# Designing a minibinder for homoarginine-6-hydroxylase

The target is homoarginine-6-hydroxylase 2-ODD-C23.2 from Arabidopsis thaliana. The site consists mostly of loops, with aromatic side chains set among charged ones.

Target sequence: MVIYHRKVVFTYVRAKRFYHFLNIEMVTDFKSLLPVIDISPLLAKCDDFDMAEDAGVVEVVGKLDRACRDVGFFYVIGHGISDDLINKVKEMTHQFFELPYEEKLKIKITPTAGYRGYQRIGVNFTSGKQDMHEAIDCYREFKQGKHGDIGKVLEGPNQWPGNPQEYKDLMEKYIKLCTDLSRNILRGISLALGGSPYEFEGKMLRDPFWVMRIIGYPGVNQENVIGCGAHTDYGLLTLINQDDDKTALQVKNVDGDWIPAIPIPGSFICNIGDMLTILSNGVYQSTLHKVINNSPKYRVCVAFFYETNFEAEVEPLDIFKEKHPRKETSQVAKRVVYGQHLINKVLTTFANLVENS

The starting binder, 88 residues long: SEELIKQAWWLLLEVKYLIFEARMLMEQGDLEEARRLLQEATELINKAQEIVDRALKLNPDSEEAKRLLEEVKKLIDRLEQLLEEIKN

The two are predicted to dock like this:
Amino acid sequence: MVIYHRKVVFTYVRAKRFYHFLNIEMVTDFKSLLPVIDISPLLAKCDDFDMAEDAGVVEVVGKLDRACRDVGFFYVIGHGISDDLINKVKEMTHQFFELPYEEKLKIKITPTAGYRGYQRIGVNFTSGKQDMHEAIDCYREFKQGKHGDIGKVLEGPNQWPGNPQEYKDLMEKYIKLCTDLSRNILRGISLALGGSPYEFEGKMLRDPFWVMRIIGYPGVNQENVIGCGAHTDYGLLTLINQDDDKTALQVKNVDGDWIPAIPIPGSFICNIGDMLTILSNGVYQSTLHKVINNSPKYRVCVAFFYETNFEAEVEPLDIFKEKHPRKETSQVAKRVVYGQHLINKVLTTFANLVENS
Amino acid sequence: SEELIKQAWWLLLEVKYLIFEARMLMEQGDLEEARRLLQEATELINKAQEIVDRALKLNPDSEEAKRLLEEVKKLIDRLEQLLEEIKN
Repeated sequence: MVIYHRKVVFTYVRAKRFYHFLNIEMVTDFKSLLPVIDISPLLAKCDDFDMAEDAGVVEVVGKLDRACRDVGFFYVIGHGISDDLINKVKEMTHQFFELPYEEKLKIKITPTAGYRGYQRIGVNFTSGKQDMHEAIDCYREFKQGKHGDIGKVLEGPNQWPGNPQEYKDLMEKYIKLCTDLSRNILRGISLALGGSPYEFEGKMLRDPFWVMRIIGYPGVNQENVIGCGAHTDYGLLTLINQDDDKTALQVKNVDGDWIPAIPIPGSFICNIGDMLTILSNGVYQSTLHKVINNSPKYRVCVAFFYETNFEAEVEPLDIFKEKHPRKETSQVAKRVVYGQHLINKVLTTFANLVENS
Repeated sequence: SEELIKQAWWLLLEVKYLIFEARMLMEQGDLEEARRLLQEATELINKAQEIVDRALKLNPDSEEAKRLLEEVKKLIDRLEQLLEEIKN
């Protein structure tokens, strides 16, 4: 369609972009687009004990509240992580996935590797349908014995690629930055819920477990290839670093419609998870999302999952029960020990992976 | 060393939380409860300072321990200020 009458379409598109530029907030109807939030005012004050009173923080907090009450997905800009680092993470991930299959298998996921490592294309299923991706699964490392018998399954180091040689150091730096960024965003979300900045840093939340999935989606010549089936995320907050030139992530809005998460260069896509839904007493709902591939090009996505403490027993926080009278639908985890839930998922996923190999 | 830094970090977080709560109580006029929270925060910050000092003795070049020491000093000053405000 765009090609048929290029002059007419070009003029019309330019006129719409002009109106969009002038009234960006009025055009960003929450039904059709994901919010874009500049969190730099939040980050400038997030370590200050009086951050809650800062006018810039108050404005960001308002935007976070609206986004989390509506779609539960938003773009984050002004996050302070350099474009060079964000792009290098994707570039080195592309380099690894381009290696011969037998090189990638050197870090294959196994029980003896703590269920950490590489998974080949086509061994993952969501709701009985094959997910067309390959991945590296990484988890926070912890000292032997720290999490008892339940945690023993995940003991041991992550299996980082040796090629590119710098991959491990880059990703460990990136993980630290994502952890700090997630914590600071959650301080804004805590304020948005009417708590102190630190409600998500209480005793069972302040030493967060994290998960990282480093995902490669092969190019496809078919339409509507499932890269990752529809799901919600388990934890508190997810930061998504994806290739900029392909739209494949789809998000289910409050009206039940699937909307595209169009990549914005230099941003993270950020979404809330099931544990945040529980902790907020259901005020913020985790959001169903999927990846549908229509591009002949290979696409990389690096997802960082900020979680609770491994041993956390997750239930609504008292302050949010008080400020936000109960909504009926917080049954995802009535009283879930996070680590047990994670381990059950890991073992089930691996059993299915072996069965389909 | 890194365990000491983590312990100090968590104590500082508790102190910040107590300061936030105490300020809310002061605005509401509940000065007795606010004082109690600030006294608890003072005990915790003194403990954090001891832990940070130990971490620095084990590794004087630790950037994290140096940053924590600066944060300890700022919080001590703030606690003294708030406790003085309650006396008025």

The binder's first helix lies along target S196, P197, Y198 and R206, while its third helix reaches target F49. Every structure and effect described here comes from computation, not measurement. Each mutant is made from the parent, the best design so far, and all substitutions are in the binder.

## 1. Positions 16 and 17

Is K to L at position 16, with Y to H at 17, bad news for binding? Yes, predicted binding suffers, and the parent stays. Binder K16 and Y17 both rest on target Y198, and Y17 also meets target S196. Disturbing that packing may outweigh removing a positive charge near target R187, but the mutant cannot be placed reliably enough to tell.

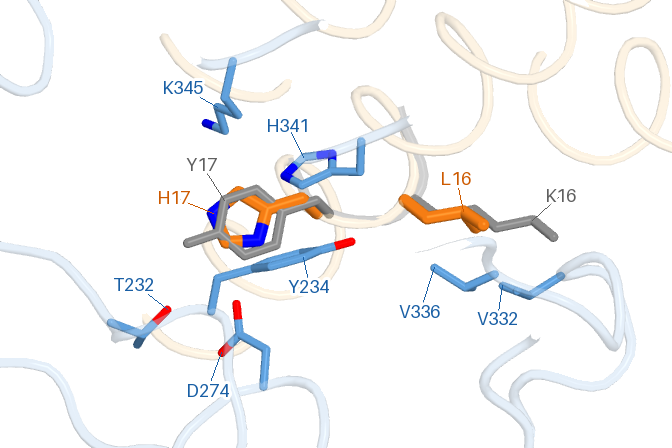
K to L at 16 and Y to H at 17, with the old binder overlaid on the new pose near target Y234 and H341; old side chains are gray, new ones orange and target residues blue. The close-ups each come from a single predicted structure, whose polar contacts are dashed; a bond that most other predictions lack is treated as absent in the text.

## 2. Positions 9 and 21

What's the verdict on W to E at position 9 and E to Q at 21? Favorable: modelled binding is stronger, and this becomes the parent. Binder W9 only grazes target R183 and R187, while E9 and both versions of position 21 lack a lasting partner. An acid may suit those nearby arginines, but the contacts do not explain the gain.

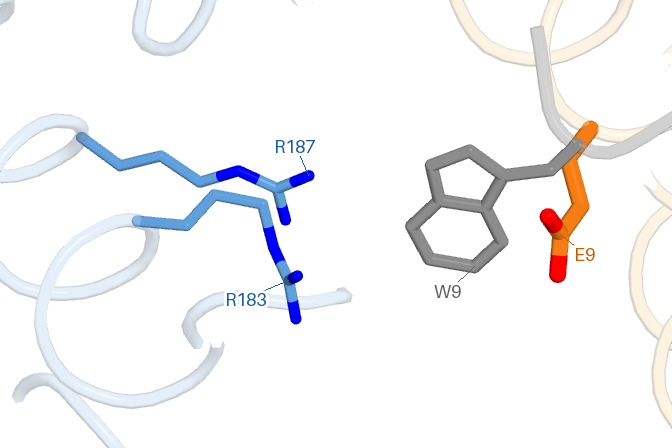
W to E at 9, with target R183 and R187.

## 3. Positions 6 and 21

Do K to E at position 6 and Q to E at 21 make the binder stick better? No, predicted binding is far worse, and both are dropped. Binder K6 brushes target D207, so an acid there might be repelled, and position 21 turns negative as well. The mutant's placement is uncertain, and neither substitution can be blamed alone.

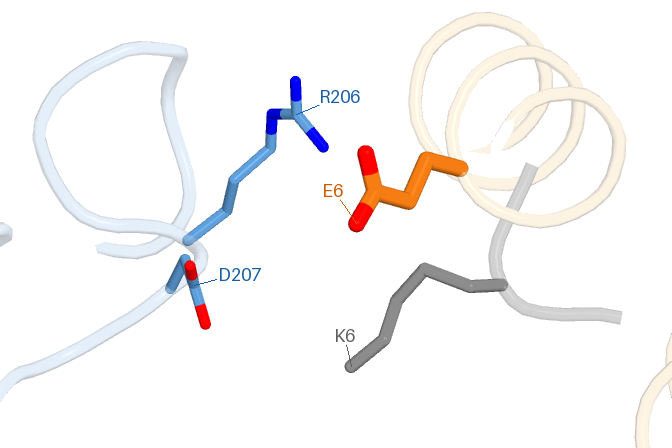
K to E at 6, with target R206 and D207.

## 4. Position 21

Does Q to W at position 21 spell trouble? No, computed binding rises sharply, and W21 is carried forward. Where glutamine has no stable contact, tryptophan lies against target G195, S196 and I319, and its broad ring probably helps by covering that surface. Elsewhere, binder K16 gains target F49 and binder L13 leaves target R206.

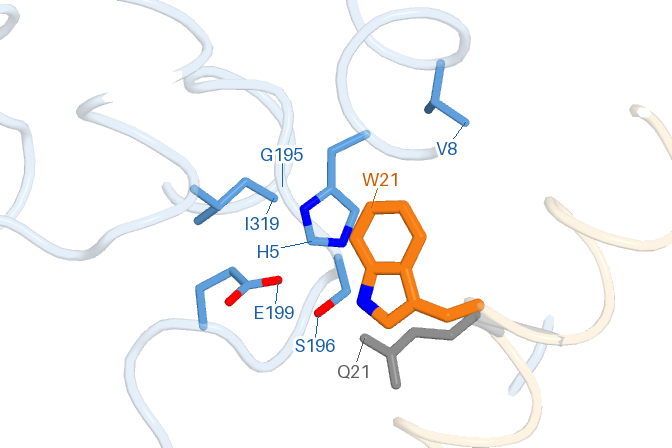
Q to W at 21, with the old binder overlaid on the new pose near target G195, S196 and I319.

## 5. Positions 21 and 74

How does binding fare with W to E at position 21 and K to R at 74? Badly: it is predicted to be much weaker, so the parent stands. Binder E21 gives up the ring's packing on target G195, S196 and I319, and binder K16 loses target F49. Neither residue at 74 holds a contact, making position 21 the likelier cause.

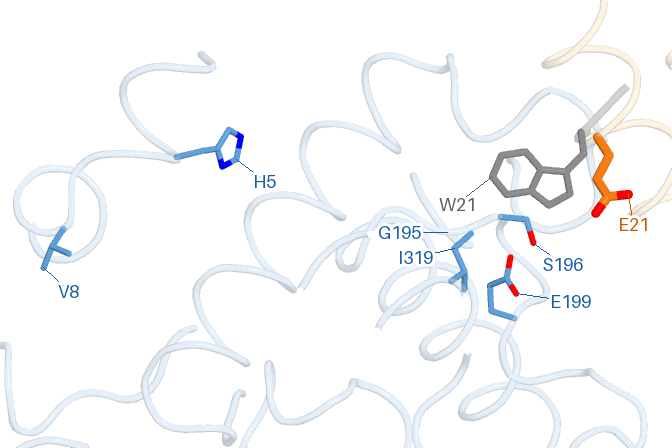
W to E at 21, with target G195, S196, E199 and I319.

## 6. Positions 19, 21, 74 and 75

Does the binder hold better with I to L at position 19, W to Y at 21, K to L at 74 and L to A at 75? Yes, modelled binding improves, and all four enter the parent.

Binder Y21 keeps a ring on target S196 and hydrogen bonds to its backbone and to target E199. Tyrosine's hydroxyl plausibly suits this polar patch, though no substitution is isolated here. Target F49 gains binder L19, lightly meets L74 and still touches position 75. Binder Y17 loses its packing on target S196 and Y198.

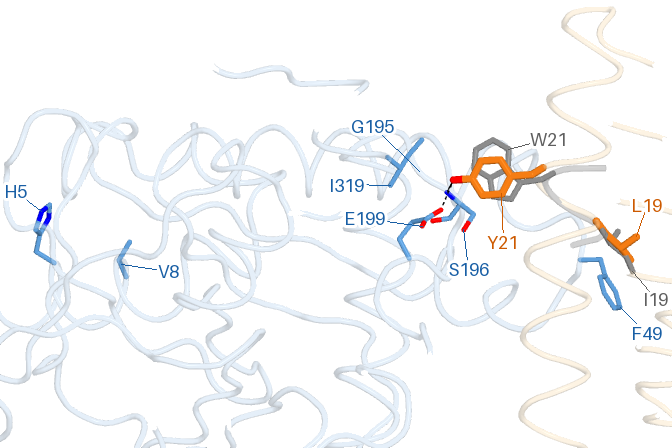
W to Y at 21 and I to L at 19, with target F49, S196 and E199.

## 7. Positions 16, 20, 71 and 78

Are K to Y at position 16, F to Q at 20, E to F at 71 and R to I at 78 bad news? Yes, predicted binding falls steeply, and the parent is kept.

In the parent, K16 bonds to the backbone of target D47, F20 covers target S196 and P197, and R78 leans on target F49. The mutant docks elsewhere, with Y16 on target V27, Q20 bonded to the target backbone from K31 to L33, F71 along target L22 to I24, and I78 on target F30. These contacts apparently cannot replace the original interface.

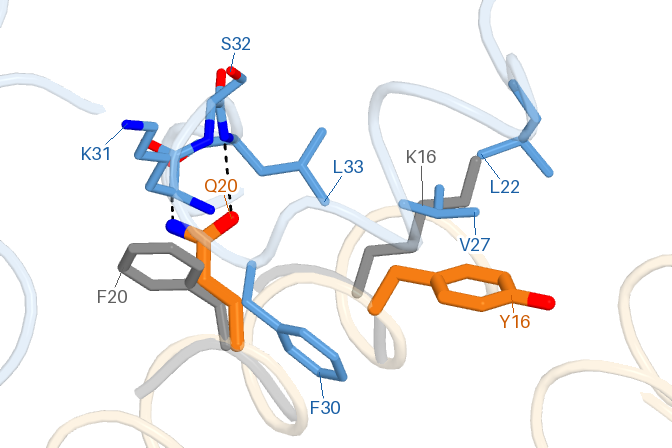
F to Q at 20 and K to Y at 16, with the old binder overlaid on the new pose near target V27, F30 and K31.

## 8. Positions 9, 14, 19, 20 and 74

What's the verdict on E to D at positions 9 and 14, L to I at 19, F to W at 20 and L to K at 74? Favorable: stronger binding is expected, and this is the new parent.

Binder D14 forms a salt bridge with target R206 that the parent's E14 lacks. Binder W20 extends beyond target S196 and P197 to A52 and L191, while binder R23 gains target D50 and the F49 backbone. Contacts at 9, 19 and 74 are unchanged. Charge pairing and wider packing may both contribute.

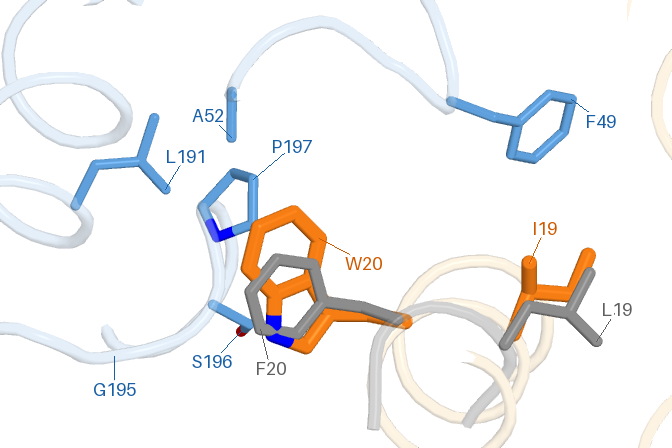
F to W at 20 and L to I at 19, with target F49, A52, L191 and P197.

## 9. Positions 17 and 78

Do Y to K at position 17 and R to L at 78 tighten binding? No, the prediction stays roughly where it was, and the parent remains. Binder K17 rests on target Y198 and pairs with E199, both of which Y17 only skims. Binder L78 keeps target F49 but cannot keep the salt bridge to D50, so gain and loss may cancel.

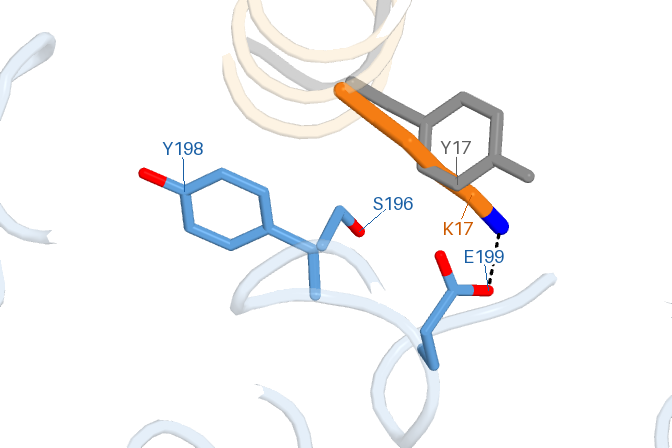
Y to K at 17, with target S196, Y198 and E199.

## 10. Positions 20, 27 and 81

Is there harm in W to F at position 20, E to R at 27 and Q to R at 81? No, the predicted effect is neutral, and none is adopted. Binder R27 turns a like-charge encounter with target E53 into a salt bridge, while R81 finds no partner. Binder F20 loses target A52 and L191 but gains G195. An attractive new charge pair need not improve the whole design.

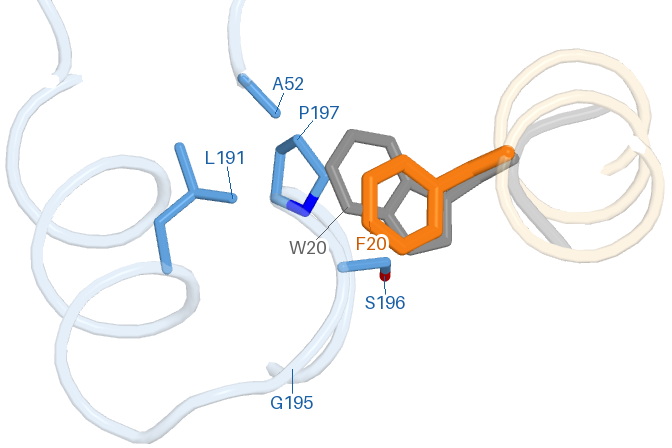
W to F at 20, with target A52, L191, G195 and P197.

## 11. Positions 20, 71 and 74

What comes of W to F at position 20, E to L at 71 and K to R at 74? No real change in computed binding, so the parent holds. Binder L71 meets target D47, and binder R74 and R67 pair with target D48 and D47, respectively. Possibly offsetting this, position 20 loses target A52 and L191, and binder R23 releases the backbone of target F49.

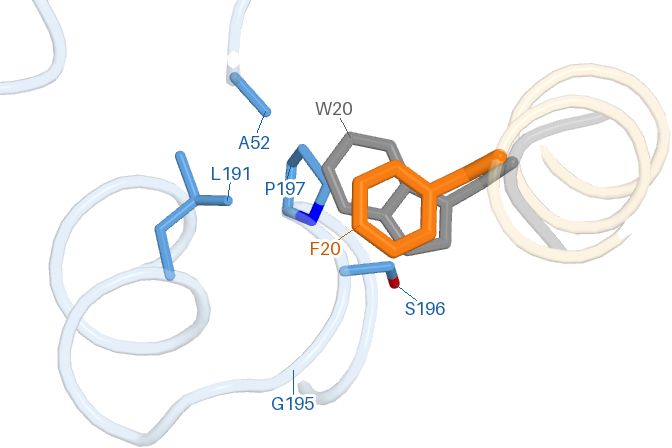
W to F at 20, beside target G195, S196 and P197.

## 12. Positions 16 and 20

Does the binder stick better with K to R at position 16 and W to F at 20? No, modelled binding is about the same, and the parent is unchanged. Binder R16 keeps target Y198 and adds F49 and a hydrogen bond to the D47 backbone. Lysine makes those contacts in other designs, so arginine may offer little extra. Binder F20 still covers target S196 and P197.

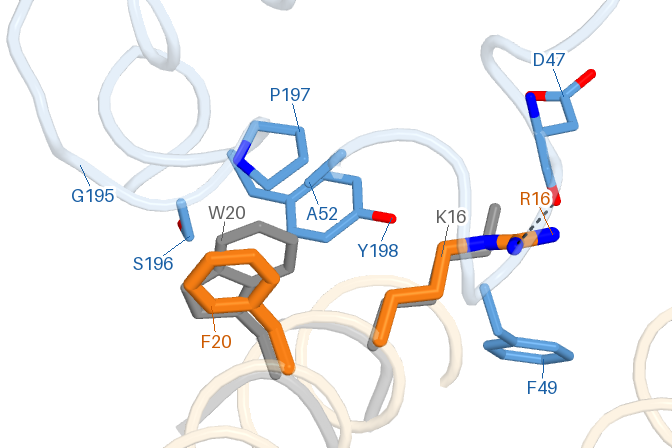
W to F at 20 and K to R at 16, with target D47, F49, P197 and Y198.

## 13. Positions 23 and 78

Do R to K at position 23 and R to S at 78 hurt? Yes, predicted binding weakens, and both arginines stay. Binder R23 pairs with target D50 and E53 and bonds to the F49 backbone, whereas K23 only grazes F49. The short binder S78 loses both target F49 and D50. Dismantling this network probably explains the drop, though binder W20 and Y21 also lose some packing.

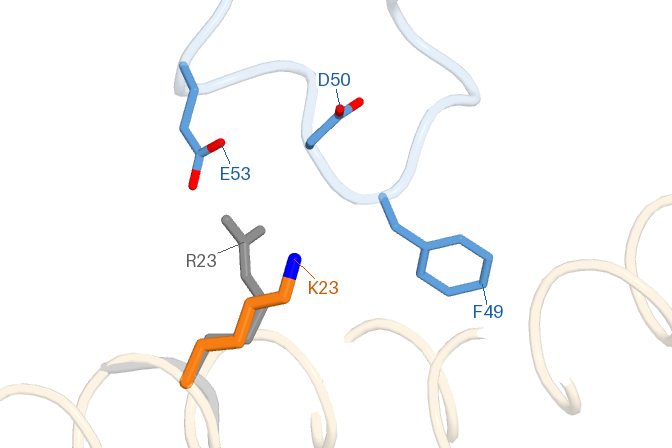
R to K at 23, with target F49, D50 and E53.

## 14. Positions 13 and 20

What's the verdict on L to V at position 13 and W to F at 20? Favorable: computed binding strengthens, and both are kept. The smaller binder V13 stays on target Y198 and E201 but leaves R206, whose backbone now bonds to binder W10. Binder D9 gains a salt bridge with target R183, and binder K16 bonds to the backbone of target D47, although R23 loses its backbone bond.

Binder F20 retains target S196 and P197. Its other appearances in place of W20 bring no gain, which points toward V13 without isolating it.

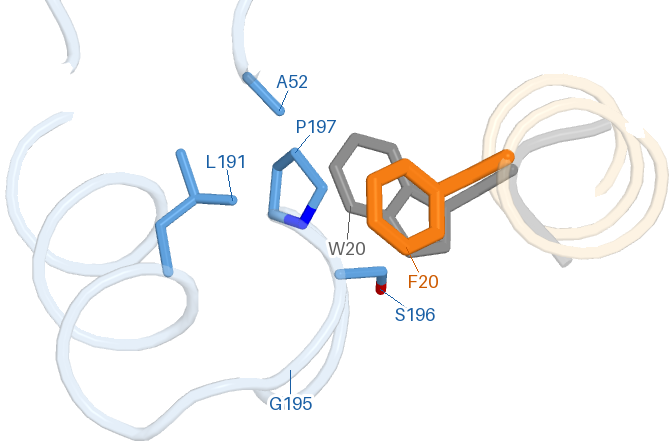
W to F at 20, with target A52, L191, S196 and P197.

## What the predictions favor

Mutant 14 is the best design overall, predicted to bind far better than the start. Its net substitutions are W to D at position 9, L to V at 13, E to D at 14, E to Y at 21 and L to A at 75.

Final sequence: SEELIKQADWLLVDVKYLIFYARMLMEQGDLEEARRLLQEATELINKAQEIVDRALKLNPDSEEAKRLLEEVKKAIDRLEQLLEEIKN

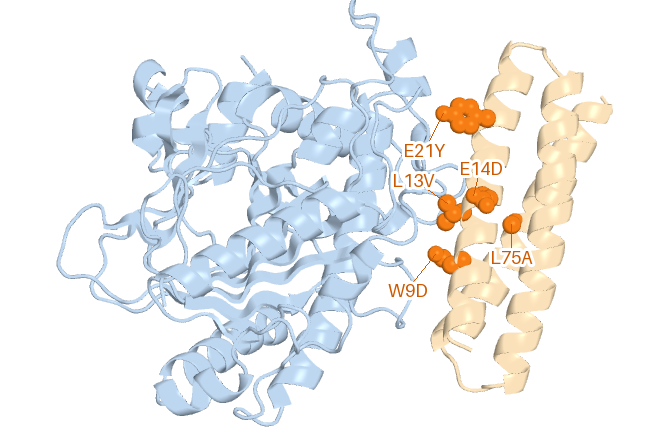
The final complex, with the target pale blue, the binder pale orange and side chains that differ from the start as orange spheres.

The predictions favor aromatic residues at binder positions 20 and 21, against the target loop around S196. Either F or W serves at 20. A ring at 21 gives the clearest gain, and Y there adds hydrogen bonds. Binder V13, K16 and Y17 cover target Y198, while binder I19, A75 and R78 surround target F49, so these positions call for nonpolar surface, including the long stems of lysine and arginine.

Around that packing, the favored design matches charges: binder D9 and D14 face target R183 and R206, with binder W10 alongside, and binder R23 and R78 serve the acidic patch at target D50 and E53. Extra salt bridges from binder positions 27 and 74 bring no evident benefit in the combinations tried. The predictions argue against glutamate at 21, removing the arginines at 23 and 78 together, and replacing K16 with an uncharged residue while also changing its aromatic neighbors.